Scientist: The target is a phage gp6-like head-tail connector protein, with this sequence: MALPEGLLEAVKNYLDITWEDPAGDEKLSGIIARGIKYVDGIAGAEMDYTVEDKPRELLFDYCRYARSNALDEFQKNYLHELLTLQLNQEVASYEAANTDIQ

The starting design is a helical minibinder of 94 residues: SRRRRLLRELRRDLEAYAGSWLRLSAQLEAAVSPEEVKAARRKLFKLTPSQFIAELRRIRARVGDPARAARISAEIERVAAQAERVKRRKEELQ

Predicted structure:
């Protein structure tokens, strides 16, 4: 799975992982990939995780919770933010589809 | 600008839908097992609104306390009404 350049290291920094652990890196890369699919799925579009914006924040927190086997708590604690991401993207899709109908 | 008004109303309707769900989620967590609420939360983003409302009604049926059951039923119907409002707004924008 090819991750965006620098994303694995950014997540490791967020999680305070400062030691070498190739097996742990492989596991975390899988978590990141699943997190990207999860957040993209809610948004209904591919998000840019290289920009300091809400999708990147959600991905990092997804990874934090996934490492602790607490994804149900992530869904509970971030429900508002996930719904807001989804609604913003729904409105944006209607805006983009109809910009020429003025 | 009719279209700009409809887009503002869609956003407002979506925000109301999200708020209704947040309130309902909290009430369900207090009234039924945490495992049932977790299972429902996993489905929120995978199911259509209609399918998800049906799931909520199924969970509500297991609430034993009549007063809690009535409050949860009212919240489910508010969520259902908001989901229908969102659907109609989207149809107006097409």

Where on the target does it sit?

Colleague: Mainly along a helical stretch from target D72 to A97, with I42 nearby and N98 in the loop beyond. Binder helices 1, 2 and 4 supply the contacts. The complexes are modeled, so every structure and outcome is a prediction rather than a measurement. Each variant is made from, and compared with, the best design so far, called the template.

Scientist: True or false: the K90I variant would outperform the template.

Colleague: False, it is predicted to do far worse. Binder K90, on helix 4, forms a salt bridge with target E90 and rests against Y94. Isoleucine cannot pair with that charge, which may be why the variant has no reliable placement on the target.

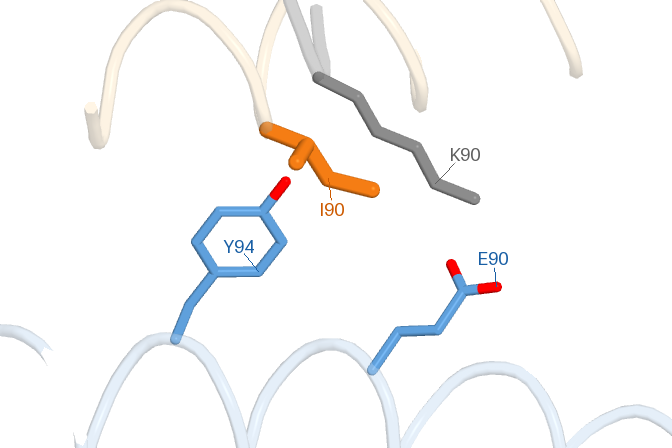
K90I beside target E90 and Y94, with the old side chain gray, the new one orange and target residues blue. These views use one predicted model apiece and draw its polar contacts as dashes; a bond that most other predictions lack is treated as absent in the text.

Scientist: Is R4M better, worse or the same for binding?

Colleague: Worse, by prediction. Neither arginine nor methionine at this helix 1 position keeps a steady hold on the target, so the contacts don't explain the decline.

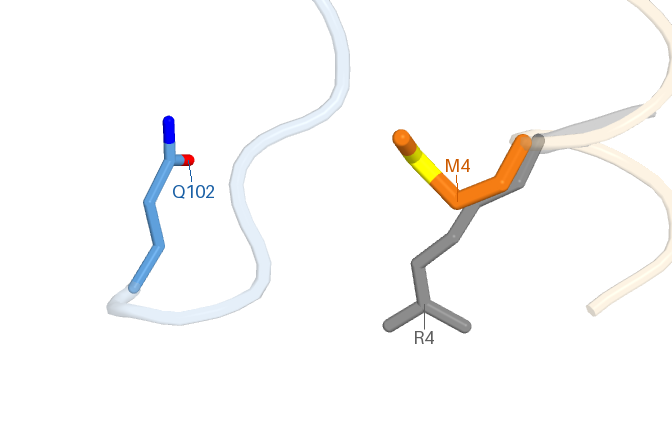
R4M with target Q102.

Scientist: Is V79I a gain or a loss?

Colleague: A predicted gain, and it joins the template. Binder position 79, on helix 4, has no lasting target contact before or after. The larger isoleucine might improve the binder's own packing, but that is conjecture.

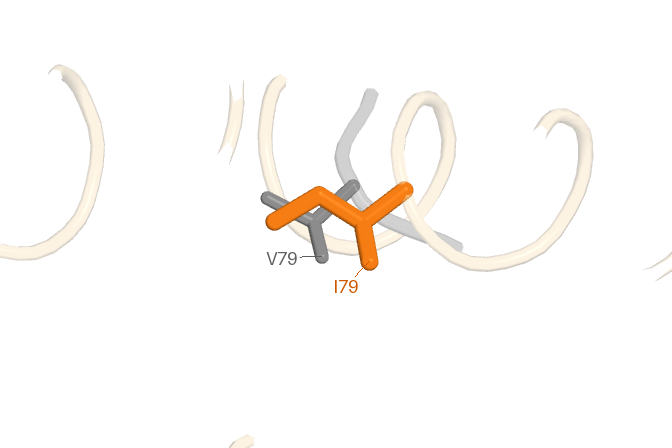
V79I, with no target residue close enough to draw.

Scientist: What's A30E likely to do to binding?

Colleague: It is expected to enhance it, so this substitution is carried forward too. Neither residue at this helix 1 position engages the target steadily. Elsewhere, binder L22 picks up a contact with target L83, so the benefit may be indirect.

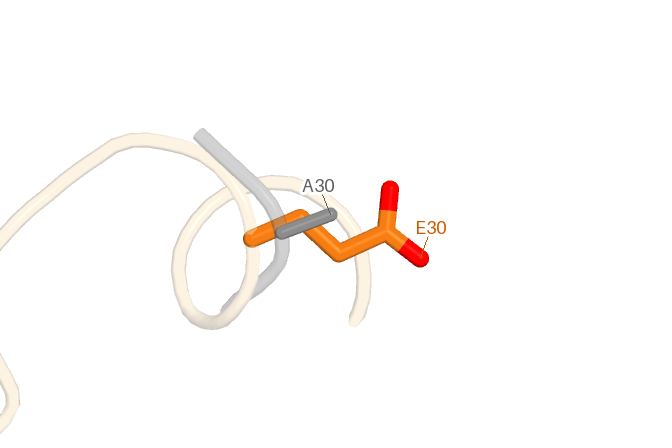
A30E, with no target residue near enough to show.

Scientist: Does the R11M variant lose affinity?

Colleague: Yes, predicted affinity falls sharply. Binder R11, on helix 1, hydrogen-bonds to target N88 and lies against V91. Methionine is long too, but lacks arginine's hydrogen-bond donors, a plausible reason that no convincing complex emerges.

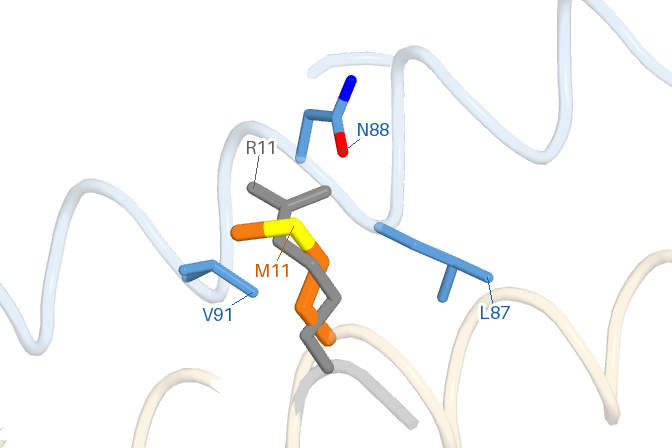
R11M with target L87, N88 and V91.

Scientist: Is R11K an upgrade over the template?

Colleague: No, it's a predicted downgrade, though milder than methionine. Lysine keeps the positive charge but loses the bond to target N88 and only grazes L87 and V91. Charge alone seems insufficient; arginine's reach and broad hydrogen-bonding tip probably matter.

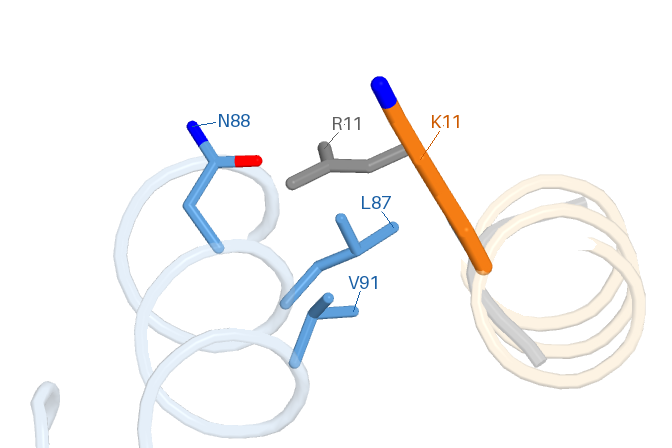
R11K with target L87, N88 and V91.

Scientist: True or false: R3L would bind better than the template.

Colleague: False, its computed binding is far poorer. Binder R3, early in helix 1, hydrogen-bonds to target N98 and the backbone of Y94. Leucine still leans on N98, but its nonpolar side chain makes neither bond and apparently offers little in exchange.

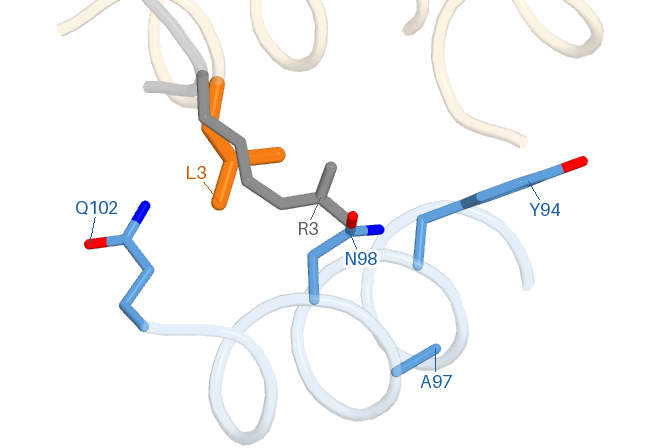
R3L with target Y94, A97, N98 and Q102.

Scientist: Is the L22I variant better, worse or the same?

Colleague: About the same in the predictions, so the template keeps leucine. From helix 1, either isomer nestles against target L79, H80 and L83. This largely hydrophobic patch seems to tolerate the change in branching.

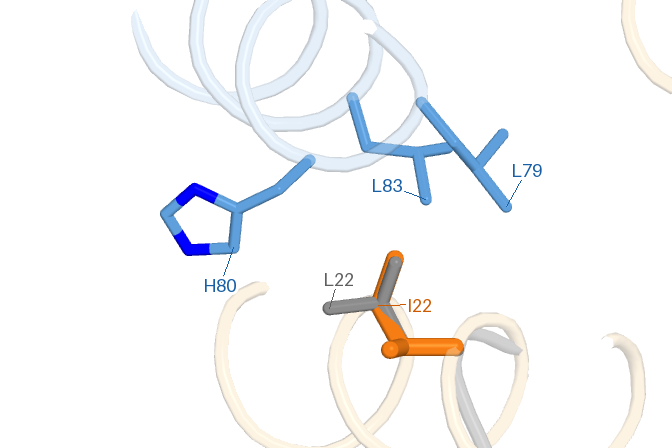
L22I with target L79, H80 and L83.

Scientist: Would you call R11F a gain or a loss?

Colleague: A large predicted loss, with no dependable bound arrangement. Phenylalanine might suit nonpolar target V91, but it cannot reproduce arginine's hydrogen bond to N88. That fits the methionine and lysine results.

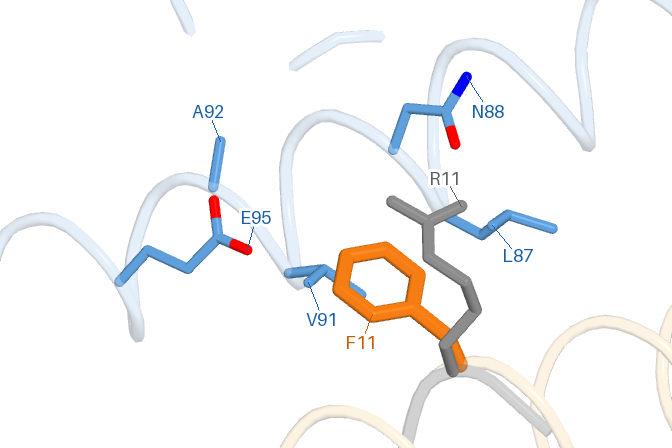
R11F laid onto the template's pose, with target L87, N88, V91, A92 and E95.

Scientist: What's E15V likely to do?

Colleague: Likely nothing much to modeled binding, and glutamate stays. Both side chains on helix 1 touch target L87, suggesting that this contact relies on their carbon atoms and has little need of the charge.

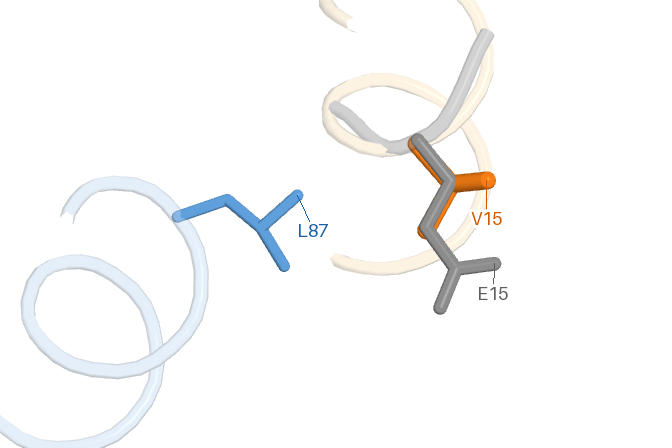
E15V with target L87.

Scientist: Does R41Y cost any affinity?

Colleague: Yes, a great deal, by prediction. Binder R41, on helix 2, lies along target K76, whereas tyrosine meets L79. Binder W21 gains target L83 and binder E29 gains target K76, but binder L22 loses target L79 and H80, and binder L14 loses target E90. The ring may be crowding helix 1 out of its seat.

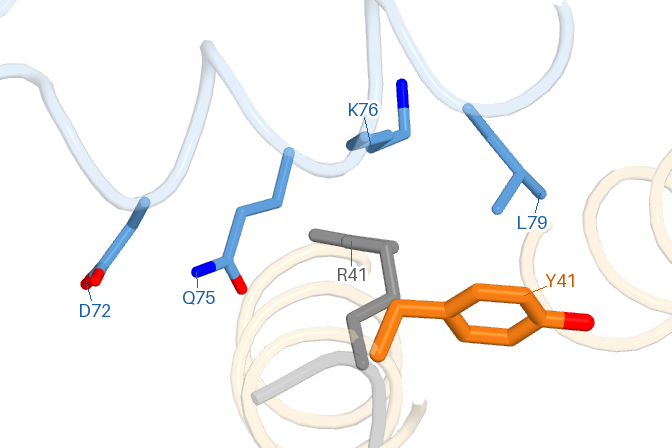
R41Y with target D72, Q75, K76 and L79.

Scientist: Is S25F an upgrade?

Colleague: Yes, a predicted upgrade, and this variant becomes the template. The small, polar serine on helix 1 hardly reaches target L79, while phenylalanine settles against it. Covering that leucine with a nonpolar ring probably extends the hydrophobic interface, here without displacing other contacts.

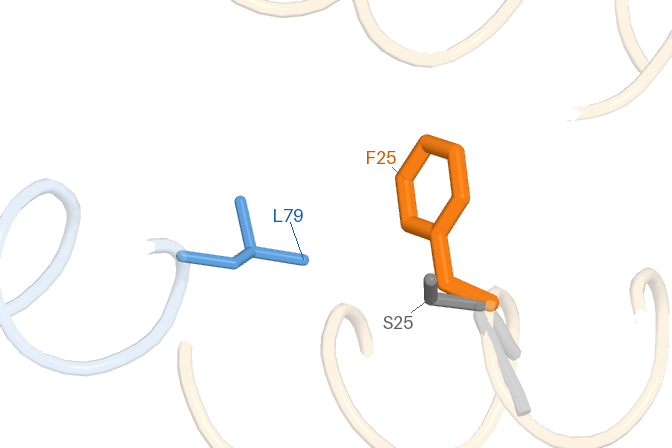
S25F with target L79.

Scientist: True or false: R3F would outperform this template.

Colleague: False, the two are expected to roughly tie, so arginine stays. Phenylalanine keeps the contact with target N98 but gives up the bond to Y94's backbone. Binder L7 trades target Y94 for V91, and binder F45 loses target Q86. The backbone bond therefore looks dispensable. Perhaps a broad ring compensates where leucine cannot, though the templates also differ.

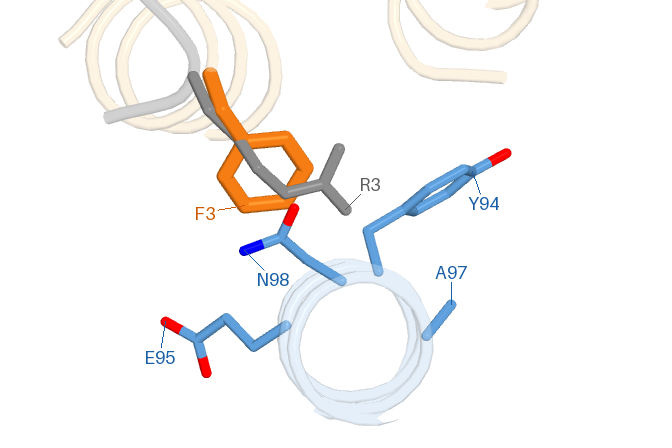
R3F with target Y94, E95, A97 and N98.

Scientist: Is L10Y better, worse or the same?

Colleague: Far worse for predicted binding. Binder L10, on helix 1, fits against target V91 and Y94. Tyrosine keeps Y94 and adds a hydrogen bond to E90, but leaves V91, while binder L7 loses target Y94. The new bond apparently cannot repay the disturbed hydrophobic fit.

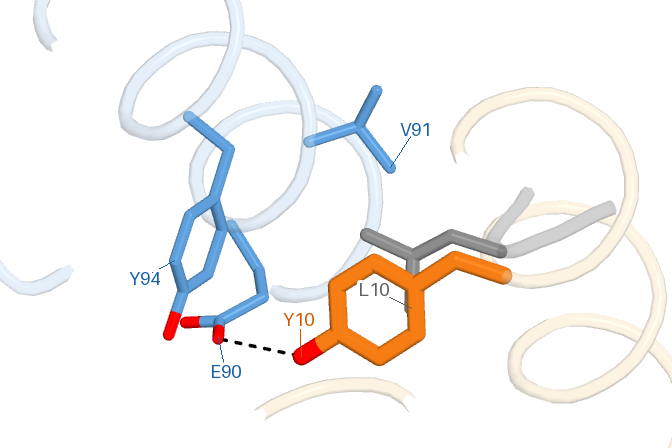
L10Y with target E90, V91 and Y94.

Scientist: Is the F45N variant a gain or a loss, in your view?

Colleague: A heavy loss, as modeled. Binder F45, on helix 2, sits among target I42, L79, L82, L83 and Q86, a mostly hydrophobic cluster. The smaller, polar asparagine meets target Y38, G41 and I42 instead. Binder L44 gains target I42 and L82, and binder A18 loses target L83. That rearrangement seems a poor replacement for the ring.

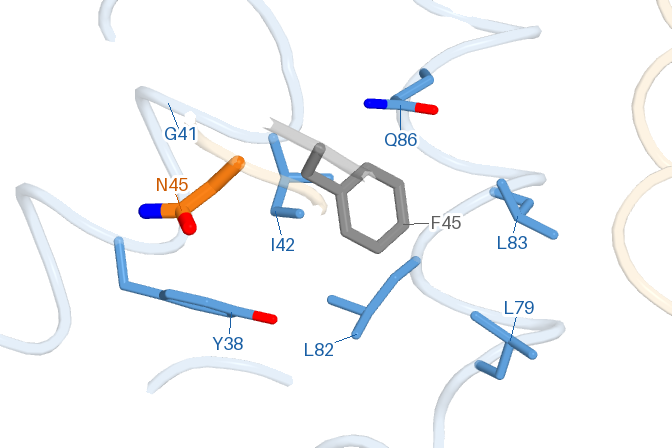
F45N with target Y38, G41, I42, L79, L82, L83 and Q86.

Scientist: What's L7F likely to do to binding?

Colleague: Diminish it greatly, the prediction says. Binder L7, on helix 1, contacts target Y94 and E95; phenylalanine contacts V91 and E95. Binder K90 gains packing against target E90, but binder R3 loses its bond to target Y94's backbone, binder L10 parts from that tyrosine, and binder E15 from target L87. The extra bulk probably unsettles the helix along the site.

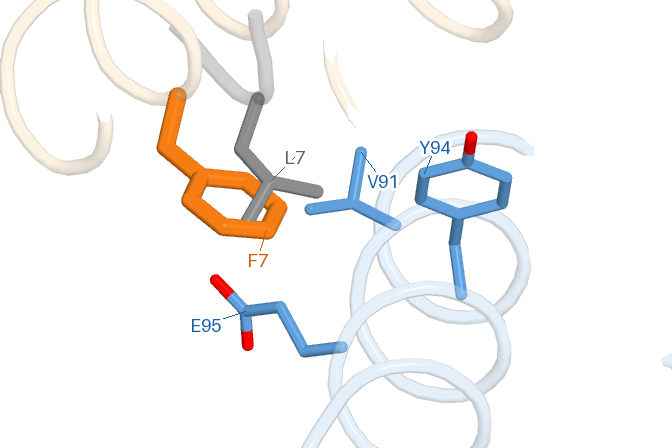
L7F with target V91, Y94 and E95.

Scientist: Does the F45Q variant lose affinity?

Colleague: Yes, the computed drop is large, and the binder's placement becomes uncertain. Glutamine is longer than asparagine but still polar. Together, these variants suggest that the cluster around target I42, L79, L82 and L83 needs a large nonpolar partner.

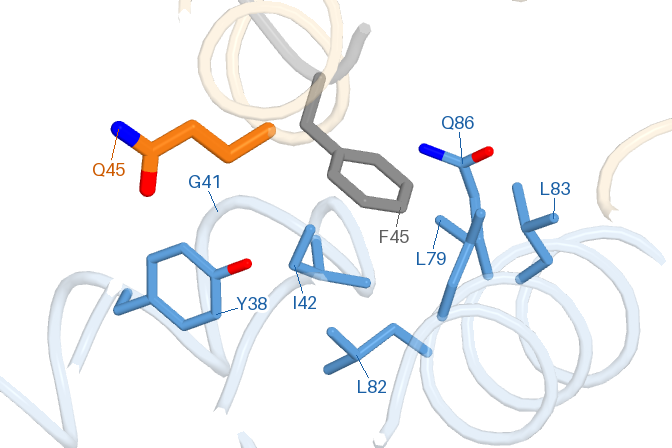
F45Q with target Y38, G41, I42, L79, L82, L83 and Q86.

Scientist: Is R42E an upgrade over the template?

Colleague: No, it's a predicted downgrade. Binder R42, on helix 2, forms a salt bridge with target D72. Glutamate loses that pairing and merely brushes target Q75; its negative charge may also be repelled by the aspartate.

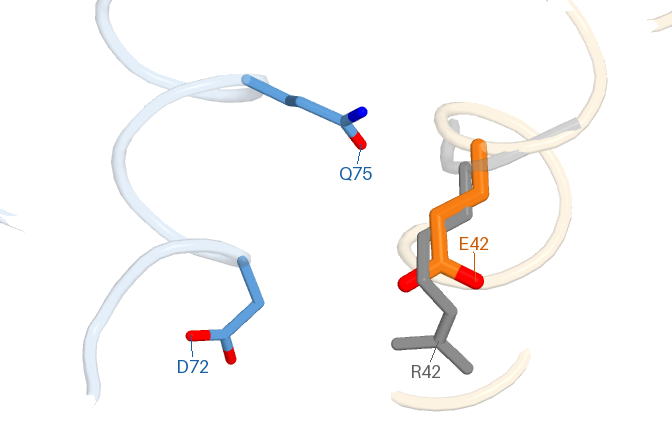
R42E with target D72 and Q75.

Scientist: True or false: L44Y would outperform the template.

Colleague: False, predicted binding is about level, and leucine stays. Binder L44, on helix 2, only skims target L79 and L83. Tyrosine makes fuller contact with L83, but binder F45 loses target Q86, so the changes may cancel.

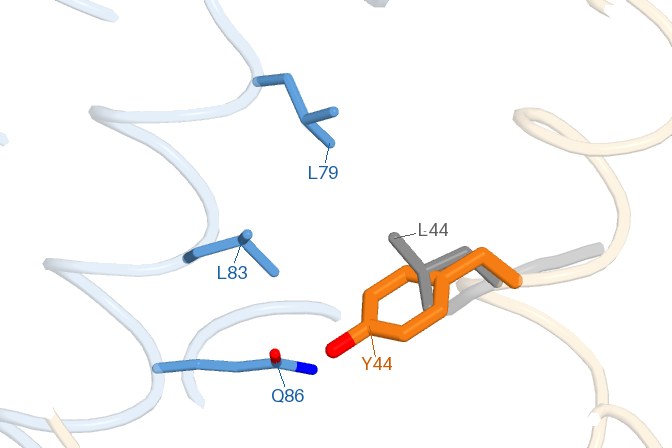
L44Y with target L79, L83 and Q86.

Scientist: Which design comes out best overall?

Colleague: The one carrying S25F, A30E and V79I. It is predicted to bind far better than the start, with a confidently modeled interface. Its sequence is: SRRRRLLRELRRDLEAYAGSWLRLFAQLEEAVSPEEVKAARRKLFKLTPSQFIAELRRIRARVGDPARAARISAEIERIAAQAERVKRRKEELQ

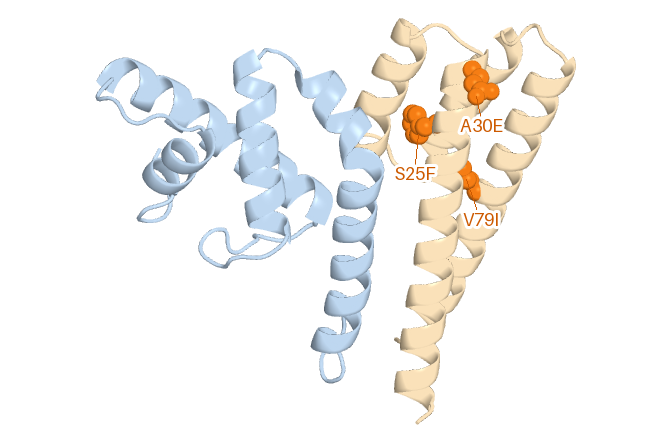
The final complex, with the target pale blue, the binder pale orange and the side chains changed by S25F, A30E and V79I as orange spheres.

Scientist: So what does this target want from a binder?

Colleague: The predictions favor nonpolar cover for the patch around target L79 and L83: phenylalanine at binder positions 45 and 25, and leucine or isoleucine at 22. Near target V91 and Y94, they favor leucines at binder positions 7 and 10 over the bulkier rings tried.

They also favor specific polar partners: binder R11 for target N88, binder R42 for target D72, and binder K90 for target E90. Arginine at binder position 41 suits target K76, while position 3, beside target N98, accepts arginine or phenylalanine. Away from steady contacts, binder R4, E30 and I79 are preferred, for reasons that remain unclear.

The changes to avoid in the binder are polar amides at 45, leucine at 3, replacing R11, breaking the salt bridges, and adding rings that cost neighbors their contacts, as at 7, 10 and 41. Extra bulk looks most useful where it reaches a hydrophobic target residue and leaves the existing interface intact.